The target, a gammaproteobacterial Xcc1710-like domain-containing protein: MNFSLADSADGFNIQAFEPGEIRINERIFTRNLILTPEKLLEDWPAEDVASLQDTHFEAILELAPDILLLGTGERQIFPSAACYANLMSRRIGIEIMDTAAACRTYNILAAEDRRVAAALLLR

The starting nanobody: DVQLVESGGGLVQPGGSLRLSCAASGRTDDLFAMGWFRQAPGKEREFIGAISLLIGTPYYALSEKGRFTISRDNSKNTLYLQMNSLRPEDTAVYYCAASLGVVSPEPELYDYWGQGTLVTVSS

Let's begin with the site. On the target, a strand carrying Gly93, Ile94 and Glu95 lay among nonpolar residues such as Ile67, Phe78, Tyr84 and Met88. The nanobody met it with all three CDR loops.

Every structure and outcome here was computed, so take the effects as likely but untested. Numbering is sequential along each chain. Each step changed the parent, meaning the best binder so far.

## Step 1: Position 101

Gly101→Val, in CDR3, raised computed binding and was kept. Glycine had offered only a backbone hydrogen bond to target Ile94. Valine preserved that bond and reached target Met88 and Arg91, probably burying more nonpolar surface, although its CDR3 neighbours gave up some packing.

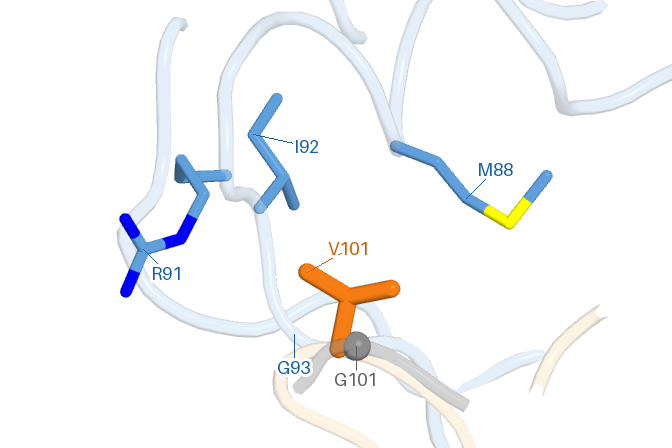
Gly101→Val, with the old residue gray, the new one orange, and target residues including Met88 and Arg91 blue. Dashes in these pictures mark polar contacts in a single prediction; the discussion ignores those that don't recur across predictions.

## Step 2: Positions 55 and 104

Ile55→Leu/Ser104→Thr came out ahead in the prediction, and both were carried forward. In CDR2, Leu55 still lay against target Glu95 and Thr105 and added target Leu109. Residue 104, in CDR3, only grazed the target either way. Leucine's shape may have fitted better, but it was never tried alone.

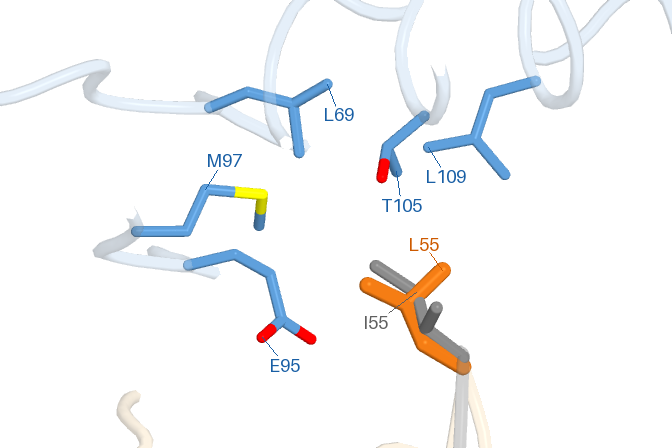
Ile55→Leu beside target Glu95, Thr105 and Leu109.

## Step 3: Position 59

Tyr59→Val, in CDR2, left computed binding about level, so tyrosine stayed. Both side chains rested on target Gln76 and Phe78, suggesting that this contact did not require a ring.

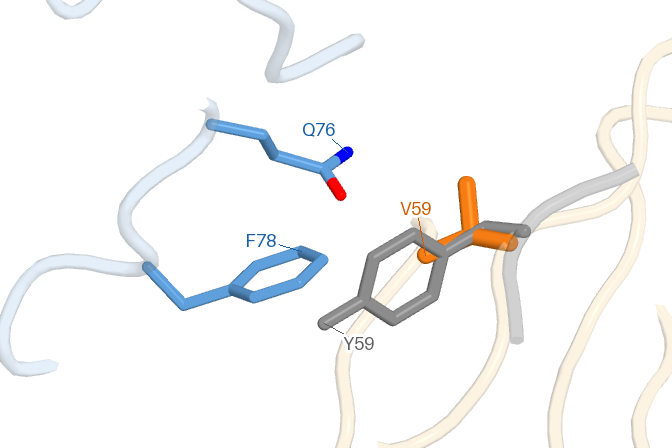
Tyr59→Val with target Gln76 and Phe78.

## Step 4: Position 101

With Val101→Gly, computed binding went down, and valine stayed. The backbone bond survived, but residue 101 lost target Met88 and Arg91. Binder Val102 took up Met88 again, apparently without making good the loss.

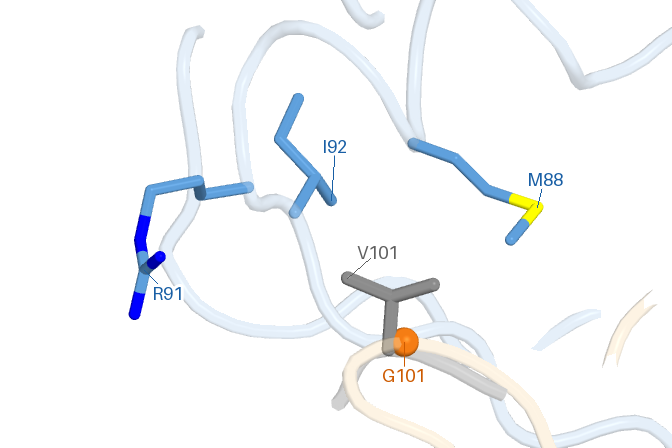
Val101→Gly near target Met88, Arg91 and Ile92.

## Step 5: Position 104

Thr104→Ser made little difference to the prediction, and the parent stood. Both residues merely brushed target Phe78. That points to Leu55 as the likelier source of the gain in step 2.

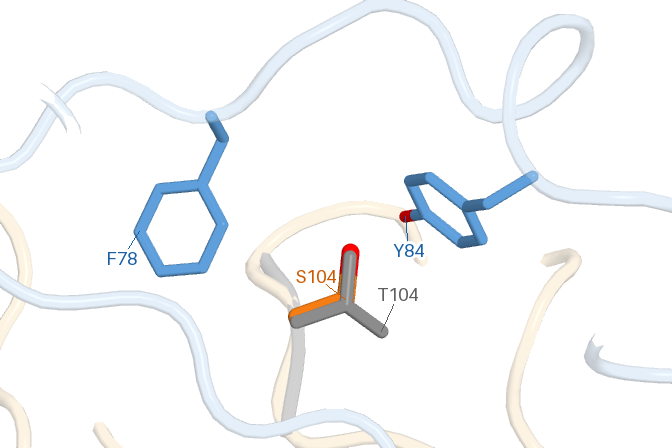
Thr104→Ser alongside target Phe78 and Tyr84.

## Step 6: Position 105

Pro105→Leu, in CDR3, was predicted to impair binding and was dropped. Either residue leaned on target Phe78, so the contacts don't explain this. Perhaps proline's rigid ring helped shape the loop.

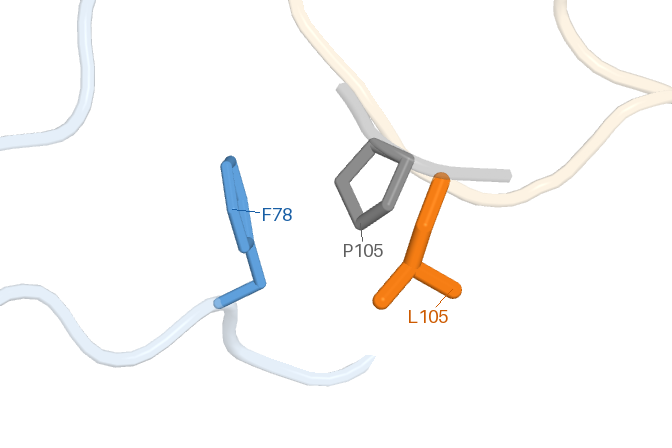
Pro105→Leu next to target Phe78.

## Step 7: Position 32

Phe32→Trp, in CDR1, was computed to be favorable and joined the parent. Phenylalanine had covered target Gly93, Ile94 and Glu95. Tryptophan did too, while reaching target Ile67 and hydrogen bonding to Glu95 and the Ile94 backbone. A larger ring carrying an NH donor plausibly suited this partly polar patch.

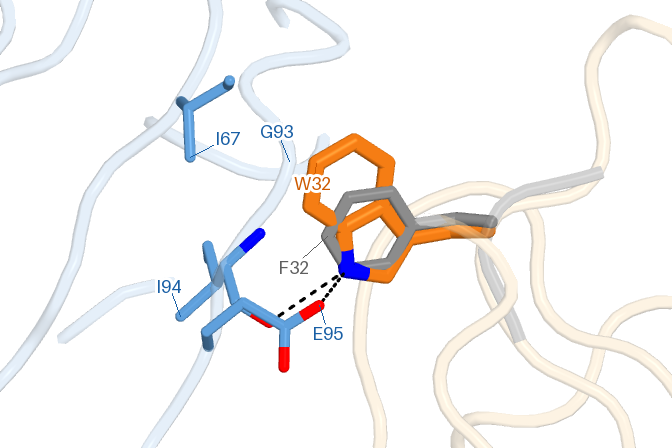
Phe32→Trp with target Ile67, Gly93, Ile94 and Glu95.

## Step 8: Positions 54 and 102

Leu54→Trp/Val102→Lys came out far behind in the prediction and was discarded. In the parent, CDR2's Leu54 touched target Ile67, and CDR3's Val102 sat against target Tyr84 and Ile94. The variant could not be placed reliably, so its contacts are unknown. Charge in a nonpolar patch, excess bulk, or both could have been responsible.

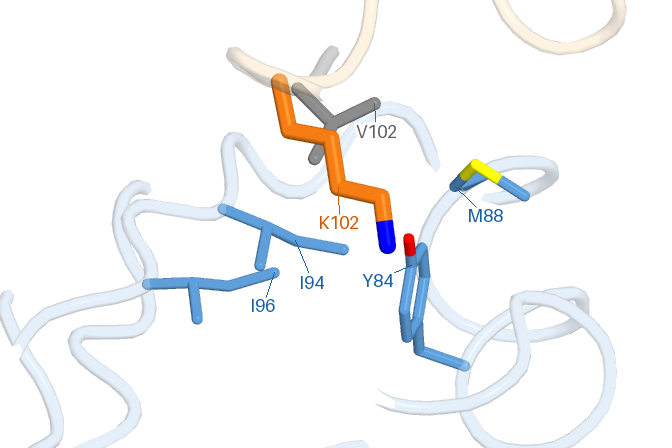
Val102→Lys, overlaid on the parent's pose, near target Tyr84, Met88, Ile94 and Ile96.

## Step 9: Position 101

Val101→Pro was computed to be unfavorable, leaving valine in place. Proline kept target Met88 and the backbone bond to Ile94 but lost Arg91, and binder Trp32 stopped packing against target Ile94. A side chain tied back into a ring may have covered this spot less well.

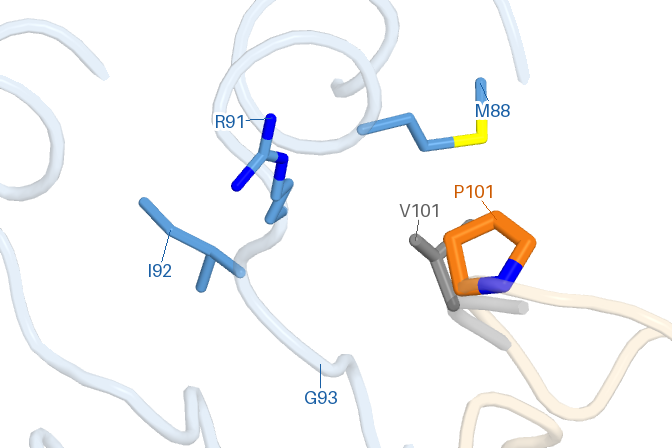
Val101→Pro beside target Met88 and Arg91.

## Step 10: Positions 52 and 105

After Ser52→Asn/Pro105→Leu, computed binding went down sharply, and neither was kept. In CDR2, Asn52 hydrogen bonded to target Glu95 as serine had, but also pressed against it. Binder Trp32 lost Glu95, and binder Leu54 shifted from target Ile67 to Arg114. Asparagine may have crowded its neighbours, though Leu105, still on target Phe78, had already been unfavorable alone.

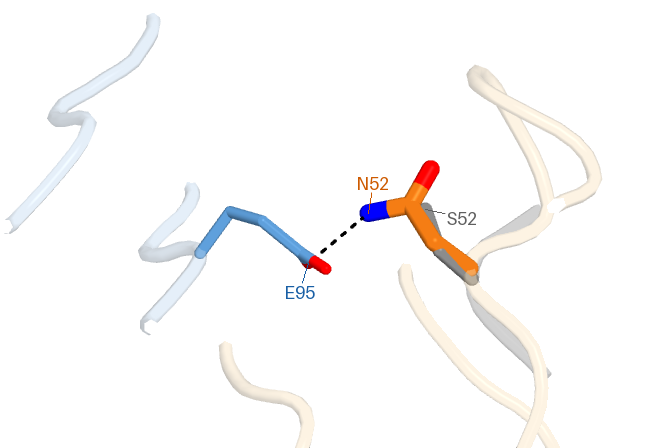
Ser52→Asn next to target Glu95.

## Step 11: Position 54

Leu54→Met came out behind in the prediction and was set aside. Leucine had rested on target Ile67, whereas methionine only skimmed target Arg114. The flexible chain apparently settled less well on this surface.

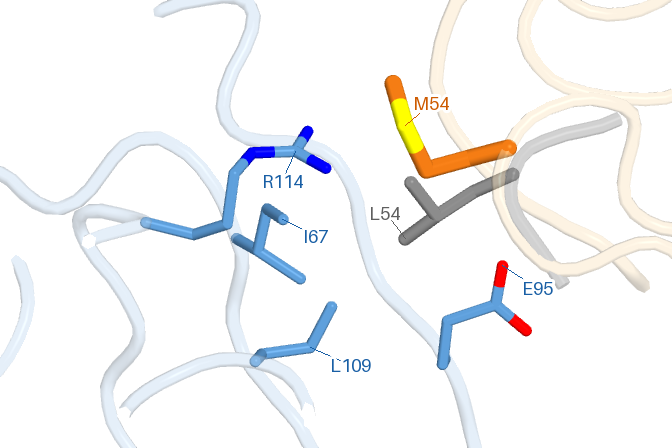
Leu54→Met among target Ile67, Glu95, Leu109 and Arg114.

## Step 12: Positions 32 and 104

Trp32→Tyr/Thr104→Ser was predicted to impair binding severely, so the parent remained. Tyrosine still hydrogen bonded to target Glu95 but lost Ile67 and the bond to the Ile94 backbone. Ser104 hardly touched the target and had been neutral alone, so losing tryptophan was the likely cause.

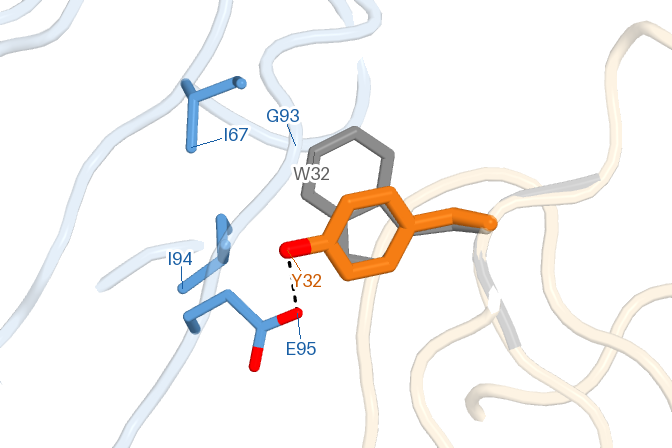
Trp32→Tyr with target Ile67, Gly93, Ile94 and Glu95.

## Step 13: Position 32

Trp32→Lys sent computed binding far down and was rejected. You might expect lysine to pair with target Glu95, yet it made no lasting contact where tryptophan had packed and hydrogen bonded. Charge, it seems, could not replace the broad ring.

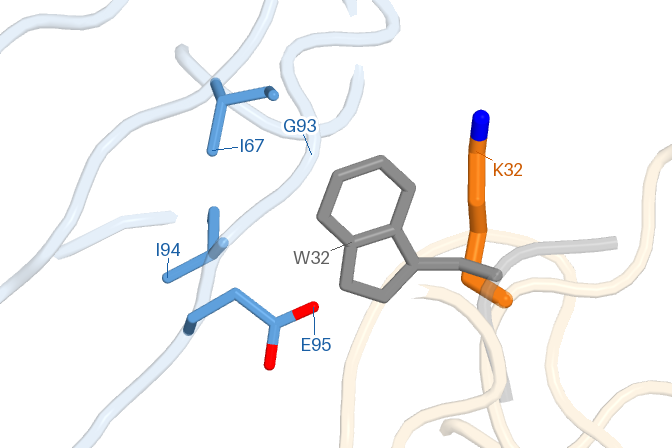
Trp32→Lys near target Ile67, Gly93, Ile94 and Glu95.

## Step 14: Position 103

Val103→Ala, in CDR3, was predicted to improve binding and was carried forward. Valine had grazed target Phe78 and Ile94 through Ile96, while alanine grazed only Phe78. Elsewhere, binder Leu54, Tyr59 and Glu106 gained target Glu95, Phe78 and Ala81, respectively, while binder Leu55 and Val101 lost target Thr105 and Arg91. The smaller residue may have let the interface resettle.

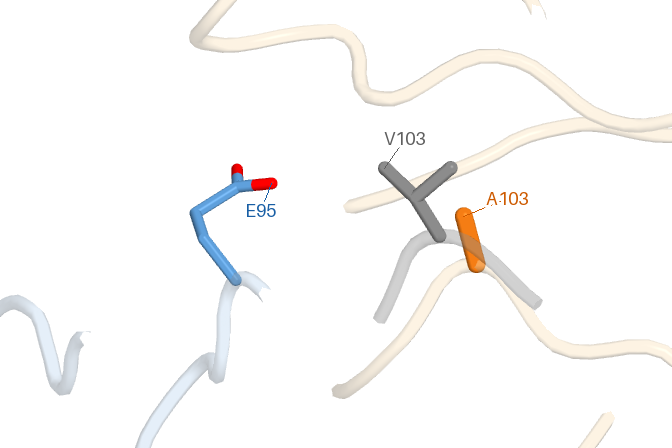
Val103→Ala with target Glu95.

## Step 15: Positions 54 and 58

With Leu54→Phe/Pro58→Thr, both in CDR2, computed binding went up, giving a new parent. Phenylalanine kept leucine's contacts with target Ile67 and Glu95 and extended to target Leu109 and Arg114. Residue 58 had no stable contact in either form, but neighbouring Tyr59 gained a hydrogen bond to the backbone of target Ile96. Wider packing or a freer backbone could have helped, and we cannot separate the two.

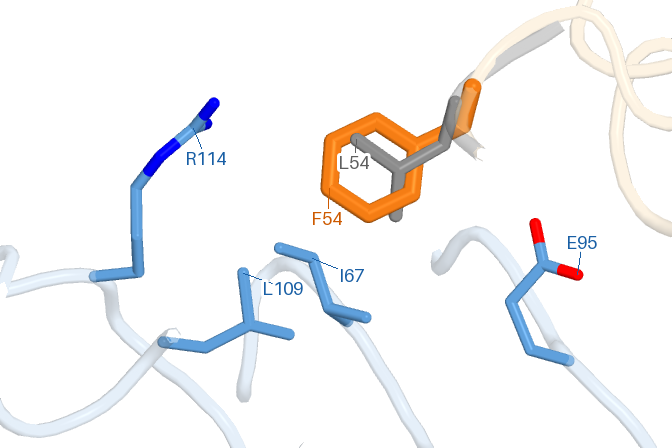
Leu54→Phe among target Ile67, Glu95, Leu109 and Arg114.

## Step 16: Position 55

Leu55→Thr was computed to be strongly unfavorable, and leucine stayed. Notice that threonine still touched target Glu95 and even added a hydrogen bond to it. That bond may not have repaid the cost of stripping water from polar groups and giving up nonpolar bulk.

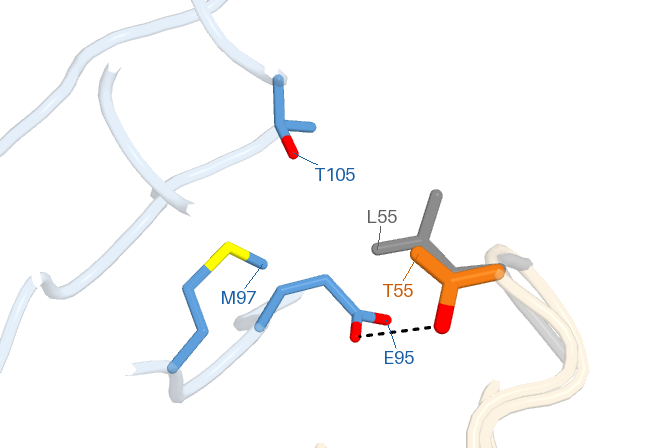
Leu55→Thr beside target Glu95, Met97 and Thr105.

## Step 17: Positions 103 and 108

Ala103→Phe/Glu108→Val, both in CDR3, lowered computed binding and was not kept. Phe103 gained packing against target Phe78 and a backbone bond to target Ile94, while residue 108 loosened from target Ala81. Binder Phe54 lost target Glu95, and binder Tyr59 lost target Gln76 and its bond to Ile96. Added bulk may have displaced CDR2, but neither change was isolated.

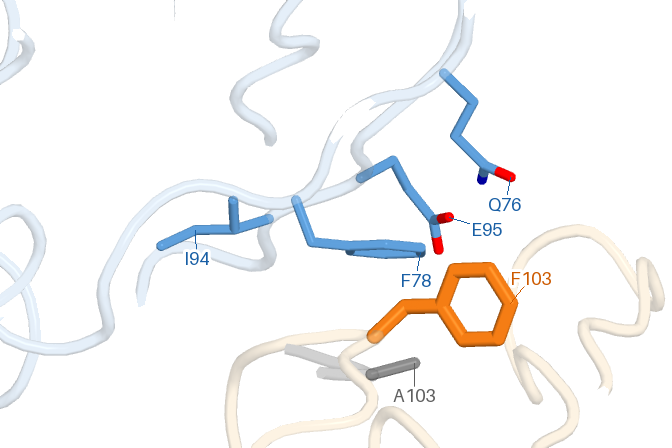
Ala103→Phe with target Gln76, Phe78, Ile94 and Glu95.

## The resulting design

The best design overall: DVQLVESGGGLVQPGGSLRLSCAASGRTDDLWAMGWFRQAPGKEREFIGAISLFLGTTYYALSEKGRFTISRDNSKNTLYLQMNSLRPEDTAVYYCAASLVVATPEPELYDYWGQGTLVTVSS

It carried Phe32→Trp/Leu54→Phe/Ile55→Leu/Pro58→Thr/Gly101→Val/Val103→Ala/Ser104→Thr and came out far ahead of the start in the prediction, with a confidently modelled interface.

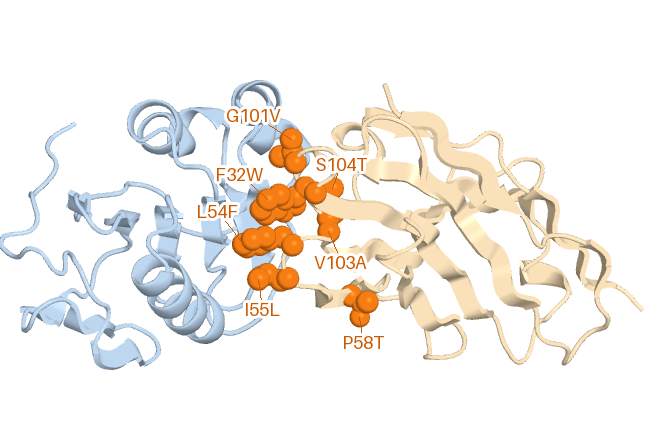
The final complex, with the target pale blue, the binder pale orange, and side chains differing from the start as orange spheres.

So what does this target want? The predictions favored hydrogen bonds to its exposed strand, surrounded by nonpolar packing. On the binder, that meant tryptophan at 32 against target Ile94 and Glu95, a small serine at 52 bonding to Glu95, and valine at 101 covering target Met88 while its backbone paired with Ile94.

Around these, the favored design had phenylalanine at 54, leucine at 55, valine at 102, a small alanine at 103 and proline at 105. Binder Asp30 formed a salt bridge with target Arg91, and binder Leu109 covered target Ala81, Tyr84 and Met88, though neither was varied. Binder positions 59 and 104 tolerated the alternatives tried.

The predictions argued against lysine at 32, methionine at 54, threonine at 55, glycine or proline at 101, and leucine at 105. Tyr32, Asn52, Trp54, Lys102, Phe103 and Val108 in the binder were disfavored only within paired changes. Above all, an extra hydrogen bond did not guarantee better computed binding, and the fit of the side chain appeared to matter more.